The target is a MoaB/Mog domain-containing protein from Eubacteriales, possibly just one domain of it. Its site consists of a helix and the loop and strand that follow, and the binder is a nanobody.

Target sequence: MRAEIISVGTEILLGDIVNTNAQFLAKELAAIGIAVYNQTVVGDNEERMLKAFKNAFEKCDLIVTTEVRC

Starting nanobody: QVQLVESGGGLVQAGGSLRLSCAASGRTDNIYLTGWFRQAPGKEREFVAVVEVSTGRTDYAHSVKGRFTISRDNAKNTVYLQMNSLKPEDTAVYYCAVLREITPGIYETYWGQGTQVTVSS

A model of the two together, with the target as the first chain:
């Protein structure tokens, strides 16, 4: 099973904050034997989100998302 | 948990048209994306078209824009691919796929069995 983590948030994309949710998810997935094939950071924009999900859809069995909230 | 059945493939001459259908059954709630992919002999599977179920927003591979149209009948949980102006390079097995949100923030991919499309010159 191949997974991709998609982190959503303008603050992550601009480098304003550290993405600790994605680090946690990658560790948890690895601990249960799920290969994280890719990690993607995307701003909260409808078109960009669709493209990110489409690319992951093409390559992975599982997509795990996280949002960053201030 | 989602079963996908493709139909409508076949043999067609270059310049012709085909319409593929993909009927979804089983756990069809919370389908986020439905789309079509294809795989030619000796090549990797490639993206063709996708529709976002809630908005109707679509995206297409550059090689098929203007020739192929994806559409969905929400009442029937069926997605269609209208393929016009077919070329020999469109020859492939066409796969229907869905991306379903199985719990908040977690999505799984489901694939159909594929339907053969052969375009003769």
């Amino acid at each position: 099973m191949r997974a991709e983590i998609i982190s959503v948030g303008t603050e992550i994309l601009l480098g304003d904050i550290v993405n600790t949710n994605a680090q946690f998810l990658a560790k948890e997935l690895a601990a249960i034997g799920i290969a994280v094939y890719n990690q993607t950071v995307v701003g909260d924009n409808e078109e960009r989100m669709l493209k990110a999900f489409k690319n992951a859809f093409e390559k992975c069995d599982l997509i795990v998302t996280t949002e960053v909230r201030c | 948990q989602v079963q996908l059945v493709e139909s409508g493939g076949g043999l067609v001459q270059a310049g012709g048209s085909l319409r593929l259908s993909c009927a979804a059954s089983g756990r069809t709630d919370n389908i986020y994306l439905t789309g079509w992919f294809r795989q030619a002999p000796g090549k990797e599977r490639e993206f063709v078209a996708v529709v976002e179920v809630s908005t109707g927003r679509t995206d297409y591979a550059h090689s098929v824009k203007g020739r192929f149209t994806i559409s969905r009948d929400n009442a029937k949980n069926t997605v269609y691919l209208q393929m016009n102006s077919l070329k020999p390079e469109d020859t492939a097995v066409y796969y229907c796929a869905v991306l379903r949100e199985i719990t908040p923030g977690i999505y799984e991919t489901y694939w159909g069995q594929g339907t053969q499309v052969t375009v003769s010159s």

All structures here, and all judgments of stronger or weaker binding, are computed rather than measured. Numbering is sequential along each chain and follows no antibody scheme. Residues belong to the binder unless assigned to the target, and "the parent" is the best design so far.

In the starting model, Leu33, Phe37, Val50, Ala97, Leu99 and Thr109 surround target Phe57. Arg57 and Asp59 form salt bridges with target Glu46 and Lys51, while the CDR3 backbone pairs with the target's strand.

## Trial 1: Positions 34, 99 and 108

The predicted binding outcome for isoleucine in place of Thr34, glutamate in place of Leu99 and isoleucine in place of Glu108 is a large loss against the starting design. Leu99 lies against target Phe57 and Ile63, while the other two make little or no contact. The variant cannot be placed reliably, leaving the cause unclear, and the parent stays.

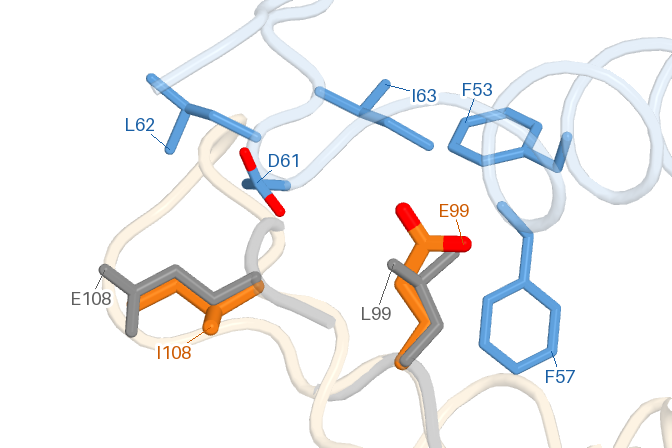
Glutamate at 99 and isoleucine at 108, overlaid on the parent's pose near target Phe57 and Ile63, with old side chains gray, new ones orange and target residues blue. These views use one predicted model apiece and draw its polar contacts as dashes; the discussion ignores those that don't recur across predictions.

## Trial 2: Positions 30, 56, 108 and 109

A variant with glycine in place of Asn30, aspartate in place of Gly56, leucine in place of Glu108 and isoleucine in place of Thr109 is set against the parent, and its predicted binding is inferior. Leu108 gains packing on target Leu62, and Asp59 switches from target Lys51 to Lys54. Lacking a hydroxyl, Ile109 loses the hydrogen bond to the target's Cys60 backbone, which may contribute.

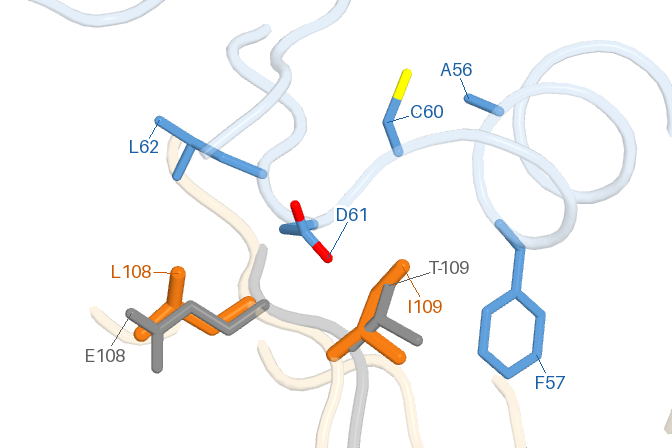
Isoleucine at 109 and leucine at 108, with target Cys60, Asp61 and Leu62.

## Trial 3: Positions 32, 97 and 106

The binder with leucine in place of both Tyr32 and Ala97, and valine in place of Ile106, is predicted to underperform the parent badly. Tyr32 and Ala97 meet target Phe53 and Phe57, respectively. Reshaping both contacts may spoil the fit, but no dependable pose emerges to confirm this.

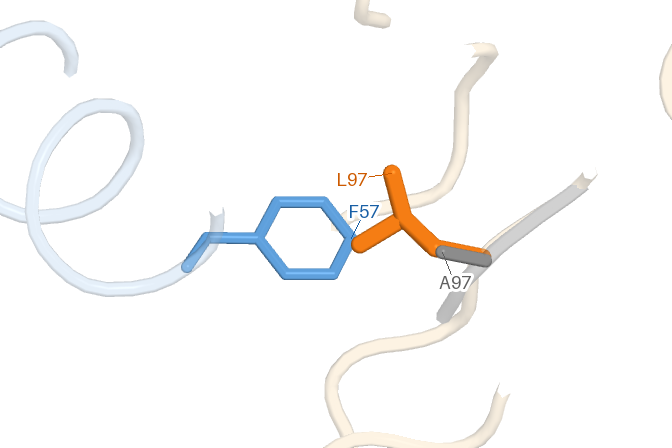
Leucine at 97, overlaid on the parent's pose beside target Phe57.

## Trial 4: Positions 29, 54 and 109

Carrying serine in place of both Asp29 and Thr109, and histidine in place of Ser54, the binder is predicted to bind better than the parent. Positions 29 and 54 have no steady contact before or after. Ser109 keeps the packing on target Phe57 and the backbone bond with target Asp61, but drops the bond to target Cys60. These contacts do not explain the gain. All three replacements carry forward.

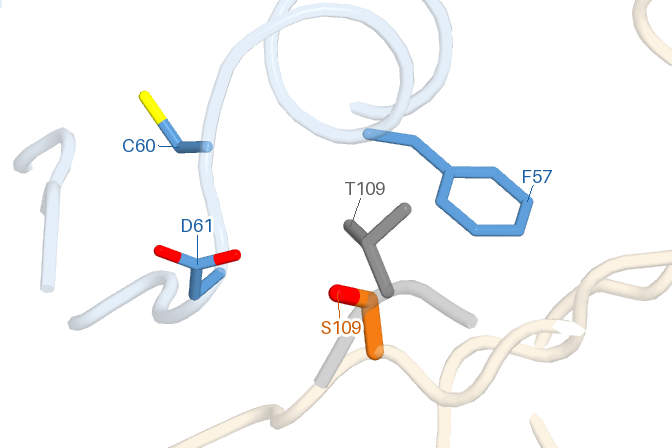
Serine at 109, with target Phe57, Cys60 and Asp61.

## Trial 5: Positions 50, 57 and 105

With tryptophan in place of Val50, methionine in place of Arg57 and histidine in place of Gly105, the modelled hold is looser than the parent's. Trp50 adds contact with target Leu50, and His105 with target Thr65. However, the salt bridge to target Glu46 disappears, the binder's Glu52 sits near that like charge, and Leu33 leaves target Leu50 and Phe53. These costs plausibly outweigh the new packing.

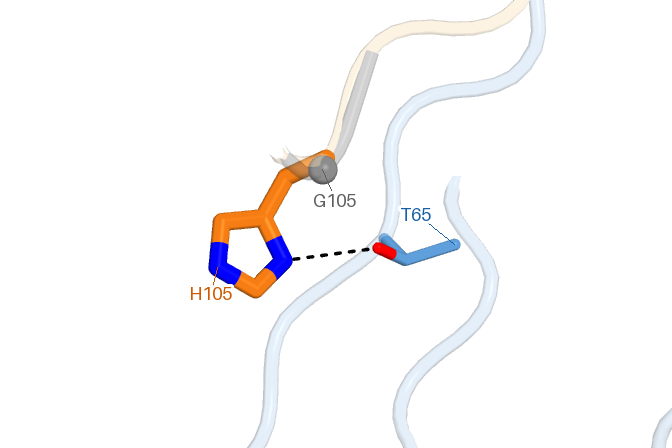
Histidine at 105, with target Thr65.

## Trial 6: Positions 33, 57 and 58

Aspartate in place of Leu33, with tyrosine in place of both Arg57 and Thr58, has a strongly unfavorable predicted effect on binding. The parent's Leu33 covers target Leu50, Phe53 and Phe57, an oily patch ill suited to a short acid. Arg57's salt bridge is also forfeited. Either could explain why no convincing complex forms.

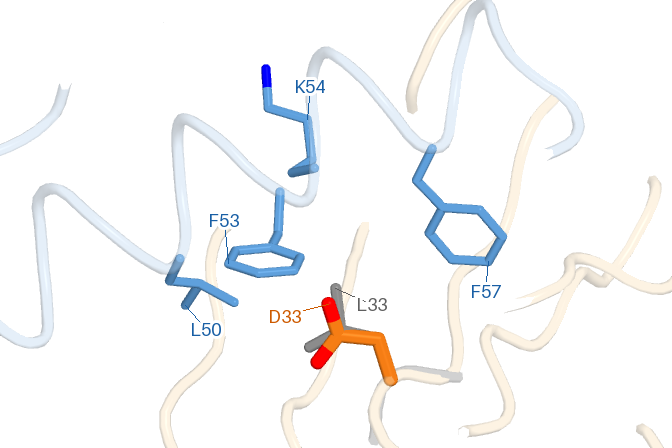
Aspartate at 33, overlaid on the parent's pose near target Leu50, Phe53 and Phe57.

## Trial 7: Positions 32, 33, 99 and 109

The computed outcome for threonine in place of both Tyr32 and Leu33, lysine in place of Leu99 and glycine in place of Ser109 is a large loss against the parent. All four original residues touch target Phe53 or Phe57. The variant's placement is uncertain, but it probably leaves those rings poorly covered.

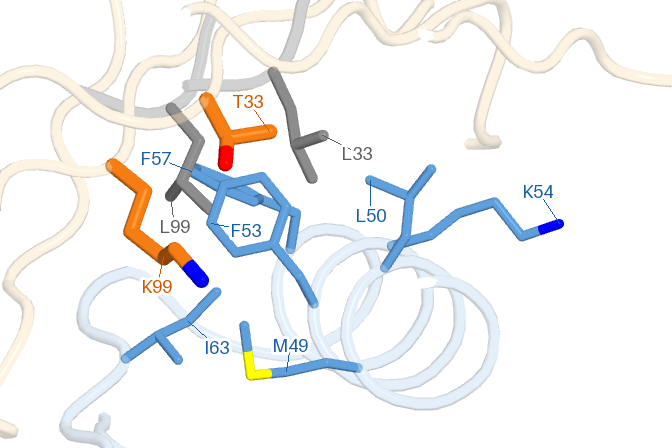
Lysine at 99 and threonine at 33, with target Phe53, Phe57 and Ile63.

## Trial 8: Positions 59, 99 and 109

A variant with threonine in place of both Asp59 and Ser109, and valine in place of Leu99, proves far inferior to the parent in predicted binding. No trustworthy pose results. Since the starting design accommodates Thr109, likelier causes are the missing salt bridge to target Lys51 or valine's shorter reach toward target Phe57 and Ile63.

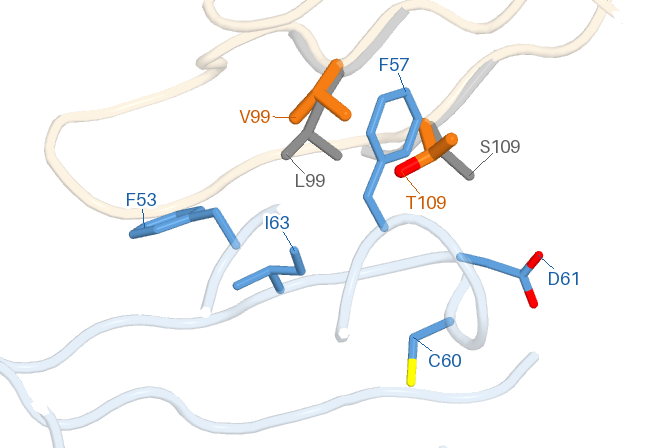
Threonine at 109 and valine at 99, overlaid on the parent's pose near target Phe57 and Ile63.

## Trial 9: Positions 97, 98 and 108

The binder with leucine in place of Ala97, isoleucine in place of Val98 and arginine in place of Glu108 is expected to underperform the parent. Leu97 still meets target Phe57, Ile98 has no steady contact, and Arg108 only grazes the surface. Phe47 loses its backbone hydrogen bond to target Glu58, perhaps because added bulk alters how the framework sits.

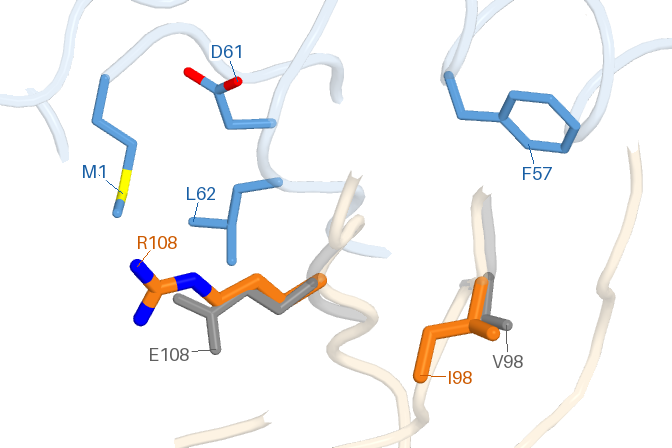
Arginine at 108 and isoleucine at 98, with target Phe57, Asp61 and Leu62.

## Trial 10: Positions 32, 50 and 104

Carrying isoleucine in place of both Tyr32 and Pro104, and threonine in place of Val50, the binder is predicted to bind worse than the parent. Ile32 retains contact with target Phe53, and position 104 remains uninvolved. The parent's Val50 rests on target Lys54, which the more polar Thr50 only brushes. Leu33 and Arg57 also release target Leu50, suggesting poorer packing along the helix.

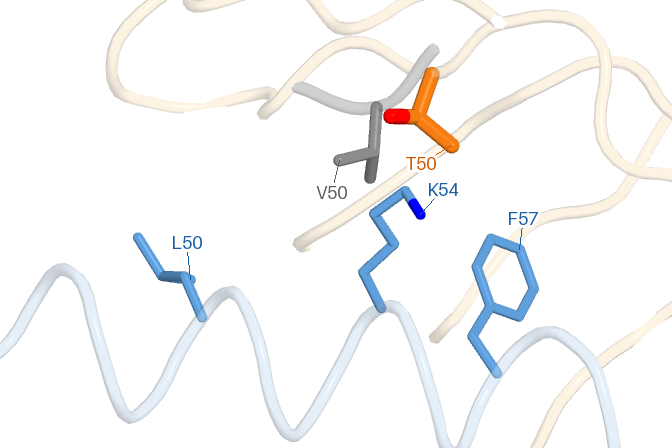
Threonine at 50, with target Leu50, Lys54 and Phe57.

## Trial 11: Positions 57, 99 and 109

Judged against the parent, a variant with isoleucine in place of Arg57, tyrosine in place of Leu99 and lysine in place of Ser109 has a looser predicted hold. Tyr99 and Lys109 both add hydrogen bonds to the target backbone around the helix's end. These apparently fail to offset losing the salt bridge to target Glu46 and Phe47's bond to target Glu58.

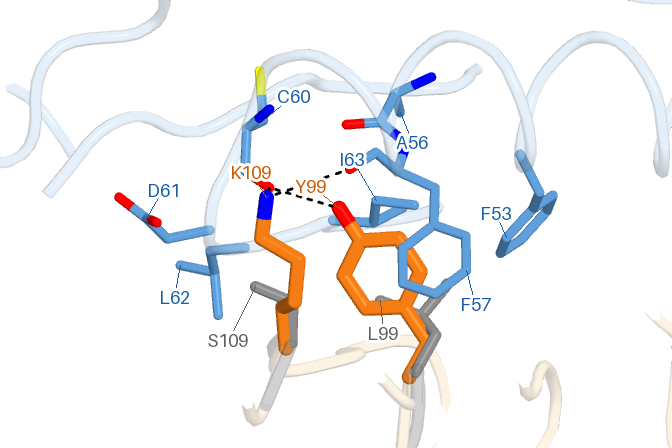
Tyrosine at 99 and lysine at 109, with target Ala56, Phe57 and Cys60.

## Trial 12: Positions 33, 97, 105 and 107

Tryptophan in place of Leu33, serine in place of Ala97, phenylalanine in place of Gly105 and methionine in place of Tyr107 have a strongly unfavorable computed effect. In the parent, the first two positions face the target's helix and the others pair with its strand. Both surfaces may be disturbed, though the variant has no reliable pose to inspect.

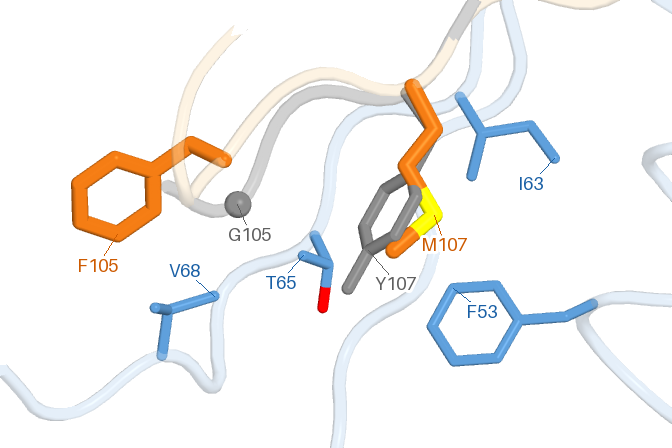
Methionine at 107 and phenylalanine at 105, with target Phe53, Ile63 and Thr65.

## Trial 13: Positions 59, 105 and 109

The predicted outcome for glutamine in place of Asp59, threonine in place of Gly105 and histidine in place of Ser109 is a large loss against the parent. Glutamine cannot form the salt bridge to target Lys51, and the larger residues may hinder backbone pairing with target Thr65 and Asp61. The modelled complex is too uncertain to check this.

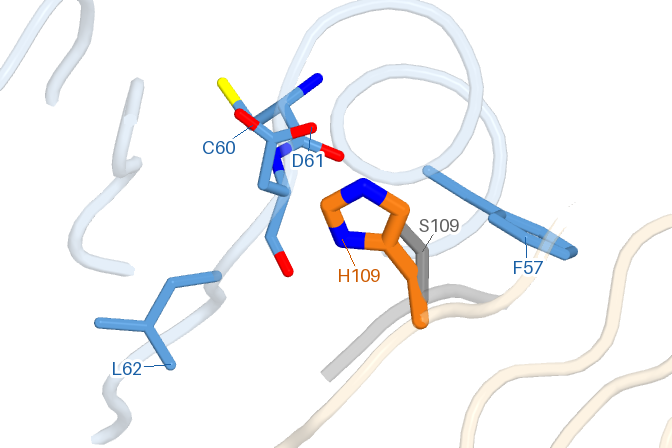
Histidine at 109, overlaid on the parent's pose near target Phe57 and Asp61.

## Trial 14: Positions 35, 58, 97 and 105

A variant with isoleucine in place of Gly35, methionine in place of Thr58, tryptophan in place of Ala97 and valine in place of Gly105 is set against the parent, and its computed binding is far inferior. It finds no settled pose. Tiny Gly35 and Ala97 both border target Phe57, so enlarging them may crowd out that ring.

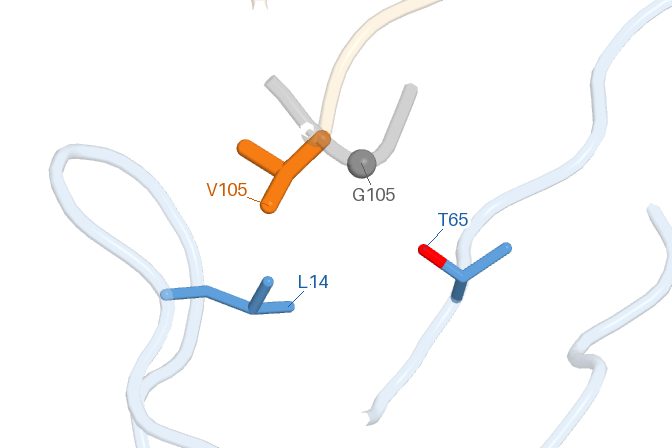
Valine at 105, overlaid on the parent's pose with target Leu14 and Thr65.

## Trial 15: Positions 59, 105 and 106

The binder with valine in place of Asp59, asparagine in place of Gly105 and proline in place of Ile106 is predicted to fall far short of the parent. The charge that pairs with target Lys51 is removed, and proline may distort the backbone beside the target's strand. Without a credible pose, neither explanation can be singled out.

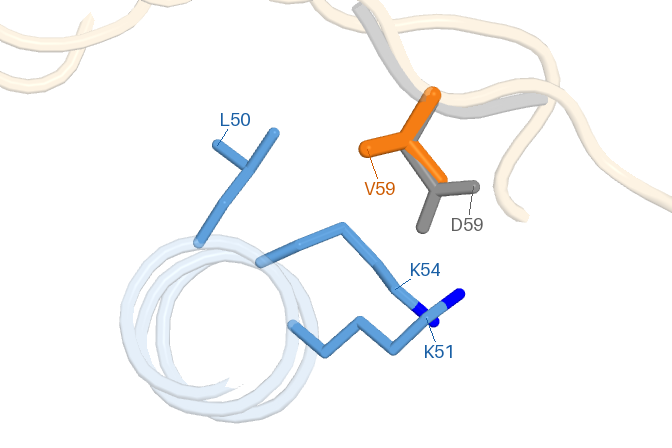
Valine at 59, overlaid on the parent's pose near target Lys51 and Lys54.

## Trial 16: Positions 52, 99 and 108

Carrying leucine in place of Glu52, glutamate in place of Leu99 and isoleucine in place of Glu108, the binder is predicted to bind better than the parent. Where Glu52 only skimmed the helix, Leu52 lies against target Glu46 and Leu50. Glu99 touches target Phe57 and hydrogen bonds to target Thr65, while Ile108 makes only light contact.

The pose shifts: Arg45 reaches the target backbone at Phe57 and Cys60, Leu33 loses some packing, and Gly105 gives up its pairing with target Thr65. Trial 1 includes the same replacements at 99 and 108, so context matters. Removing an acid near target Glu46 may make the difference, although the two variants also differ elsewhere. This design becomes the parent.

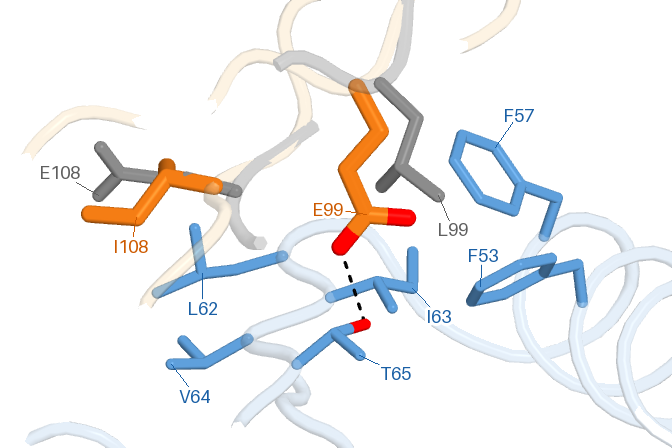
Glutamate at 99 and isoleucine at 108 near target Phe57, Leu62 and Thr65, with the old binder overlaid on the new pose.

## Trial 17: Positions 52, 99, 106 and 109

With phenylalanine in place of Leu52, methionine in place of Glu99, serine in place of Ile106 and tryptophan in place of Ser109, the predicted hold is far looser than the parent's. Ser109 now nestles against target Phe57 and Ile63, bonding to the latter's backbone, and tryptophan probably cannot fit there. Methionine also lacks the carboxylate that bonds to target Thr65. The variant cannot be positioned with confidence.

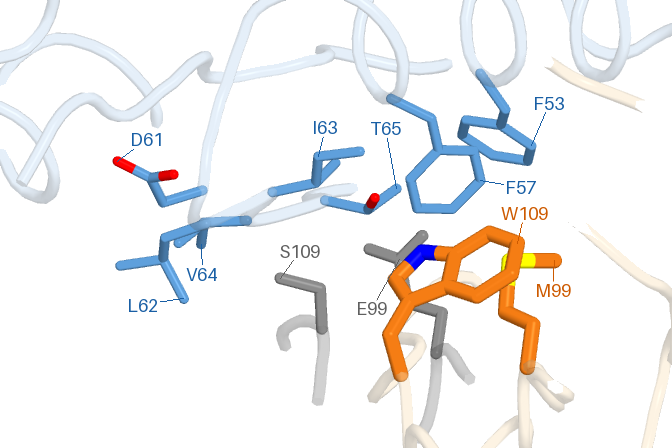
Tryptophan at 109 and methionine at 99, with target Phe57, Ile63 and Thr65.

## Trial 18: Positions 34, 53, 58 and 107

Isoleucine in place of both Thr34 and Thr58, proline in place of Val53 and glycine in place of Tyr107 have a favorable predicted effect on binding. Positions 34, 53 and 58 lack steady contacts before and after. Gly107 sheds tyrosine's contacts with target Thr65 and Glu67 but keeps the backbone bond to the former.

Elsewhere, Leu33 regains target Phe57, Thr55 bonds to target Glu46, Glu99 meets target Phe53, and Glu101 no longer sits near the like charge of target Glu67. The benefit may come from the loops resettling, though no single replacement can be credited. All four carry forward.

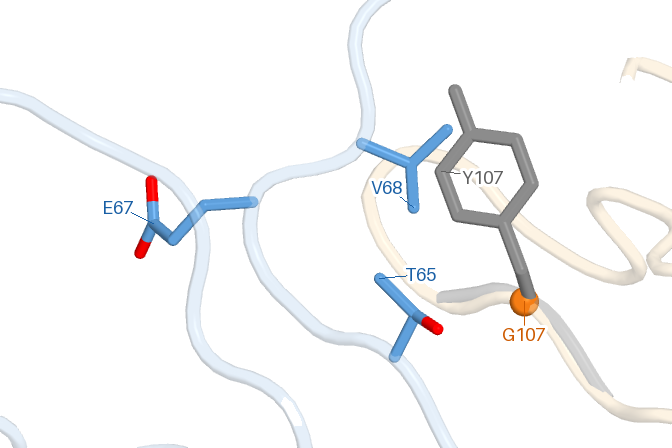
Glycine at 107, with target Thr65, Glu67 and Val68.

## Trial 19: Positions 32, 57, 99 and 106

The predicted outcome for valine in place of Tyr32, lysine in place of Arg57, aspartate in place of Glu99 and tyrosine in place of Ile106 is a large loss against the parent. Val32 loses target Phe53, Val68 and Cys70. Lys57 bridges to target Glu47 but no longer to target Glu46, and Asp99 misses target Ile63 and Thr65. Shortening these three seems to cost more than Tyr106 gains at target Asn21 and Leu25.

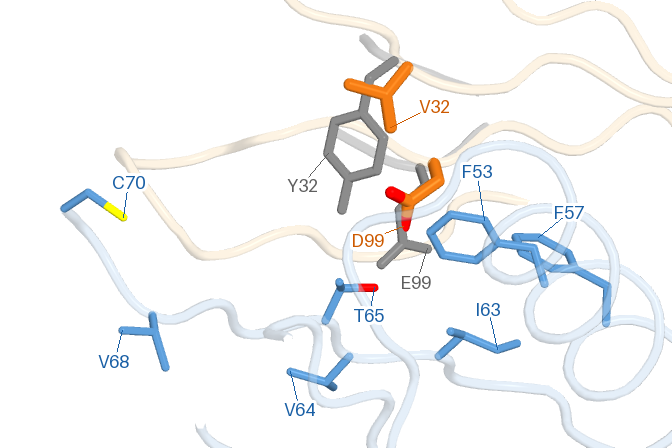
Aspartate at 99 and valine at 32, with target Phe53, Thr65, Val68 and Cys70.

## What this target favors

The best design comes from trial 18 and combines the replacements of trials 4, 16 and 18. Its predicted binding is far better than the starting nanobody's, and its interface is modelled with confidence.

Final sequence: QVQLVESGGGLVQAGGSLRLSCAASGRTSNIYLIGWFRQAPGKEREFVAVVLPHTGRIDYAHSVKGRFTISRDNAKNTVYLQMNSLKPEDTAVYYCAVEREITPGIGISYWGQGTQVTVSS

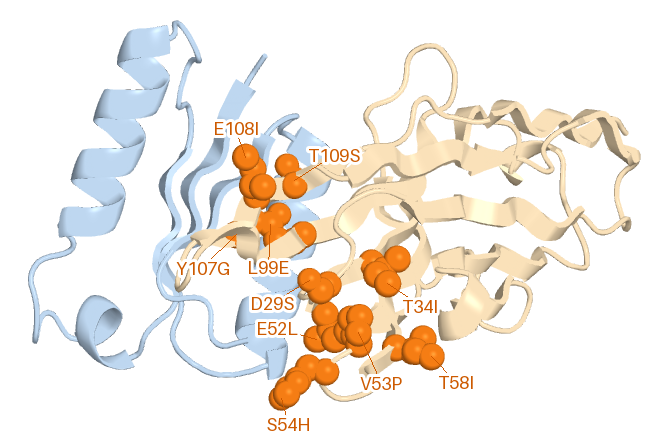
The whole final complex, with the target pale blue, the binder pale orange and side chains that differ from the start as orange spheres.

The predictions favor a largely hydrophobic cover over target Phe53 and Phe57, built from aromatic Tyr32, Phe37 and Trp111, aliphatic Leu33 and small Ala97. Along the helix, they favor nonpolar Val50 and Leu52 against target Leu50, and Phe47 against target Lys54 and Glu58. Complementary charges border this surface: Arg57 pairs with target Glu46 and Glu47, Asp59 with target Lys54, and Arg45 with target Asp61.

Along the target's strand and the loop beyond, the favored design pairs backbone to backbone through small Gly105, Gly107 and Ser109. Glutamate suits position 99 in this pose, where it is long enough to reach target Thr65.

The predictions disfavor variants that shrink Tyr32, replace Leu33, remove the charges at 57 or 59, or put bulk at 97, 105 or 109. Because every trial changes several residues, these are trends across combinations, and each replacement is best judged by what happens to the whole interface.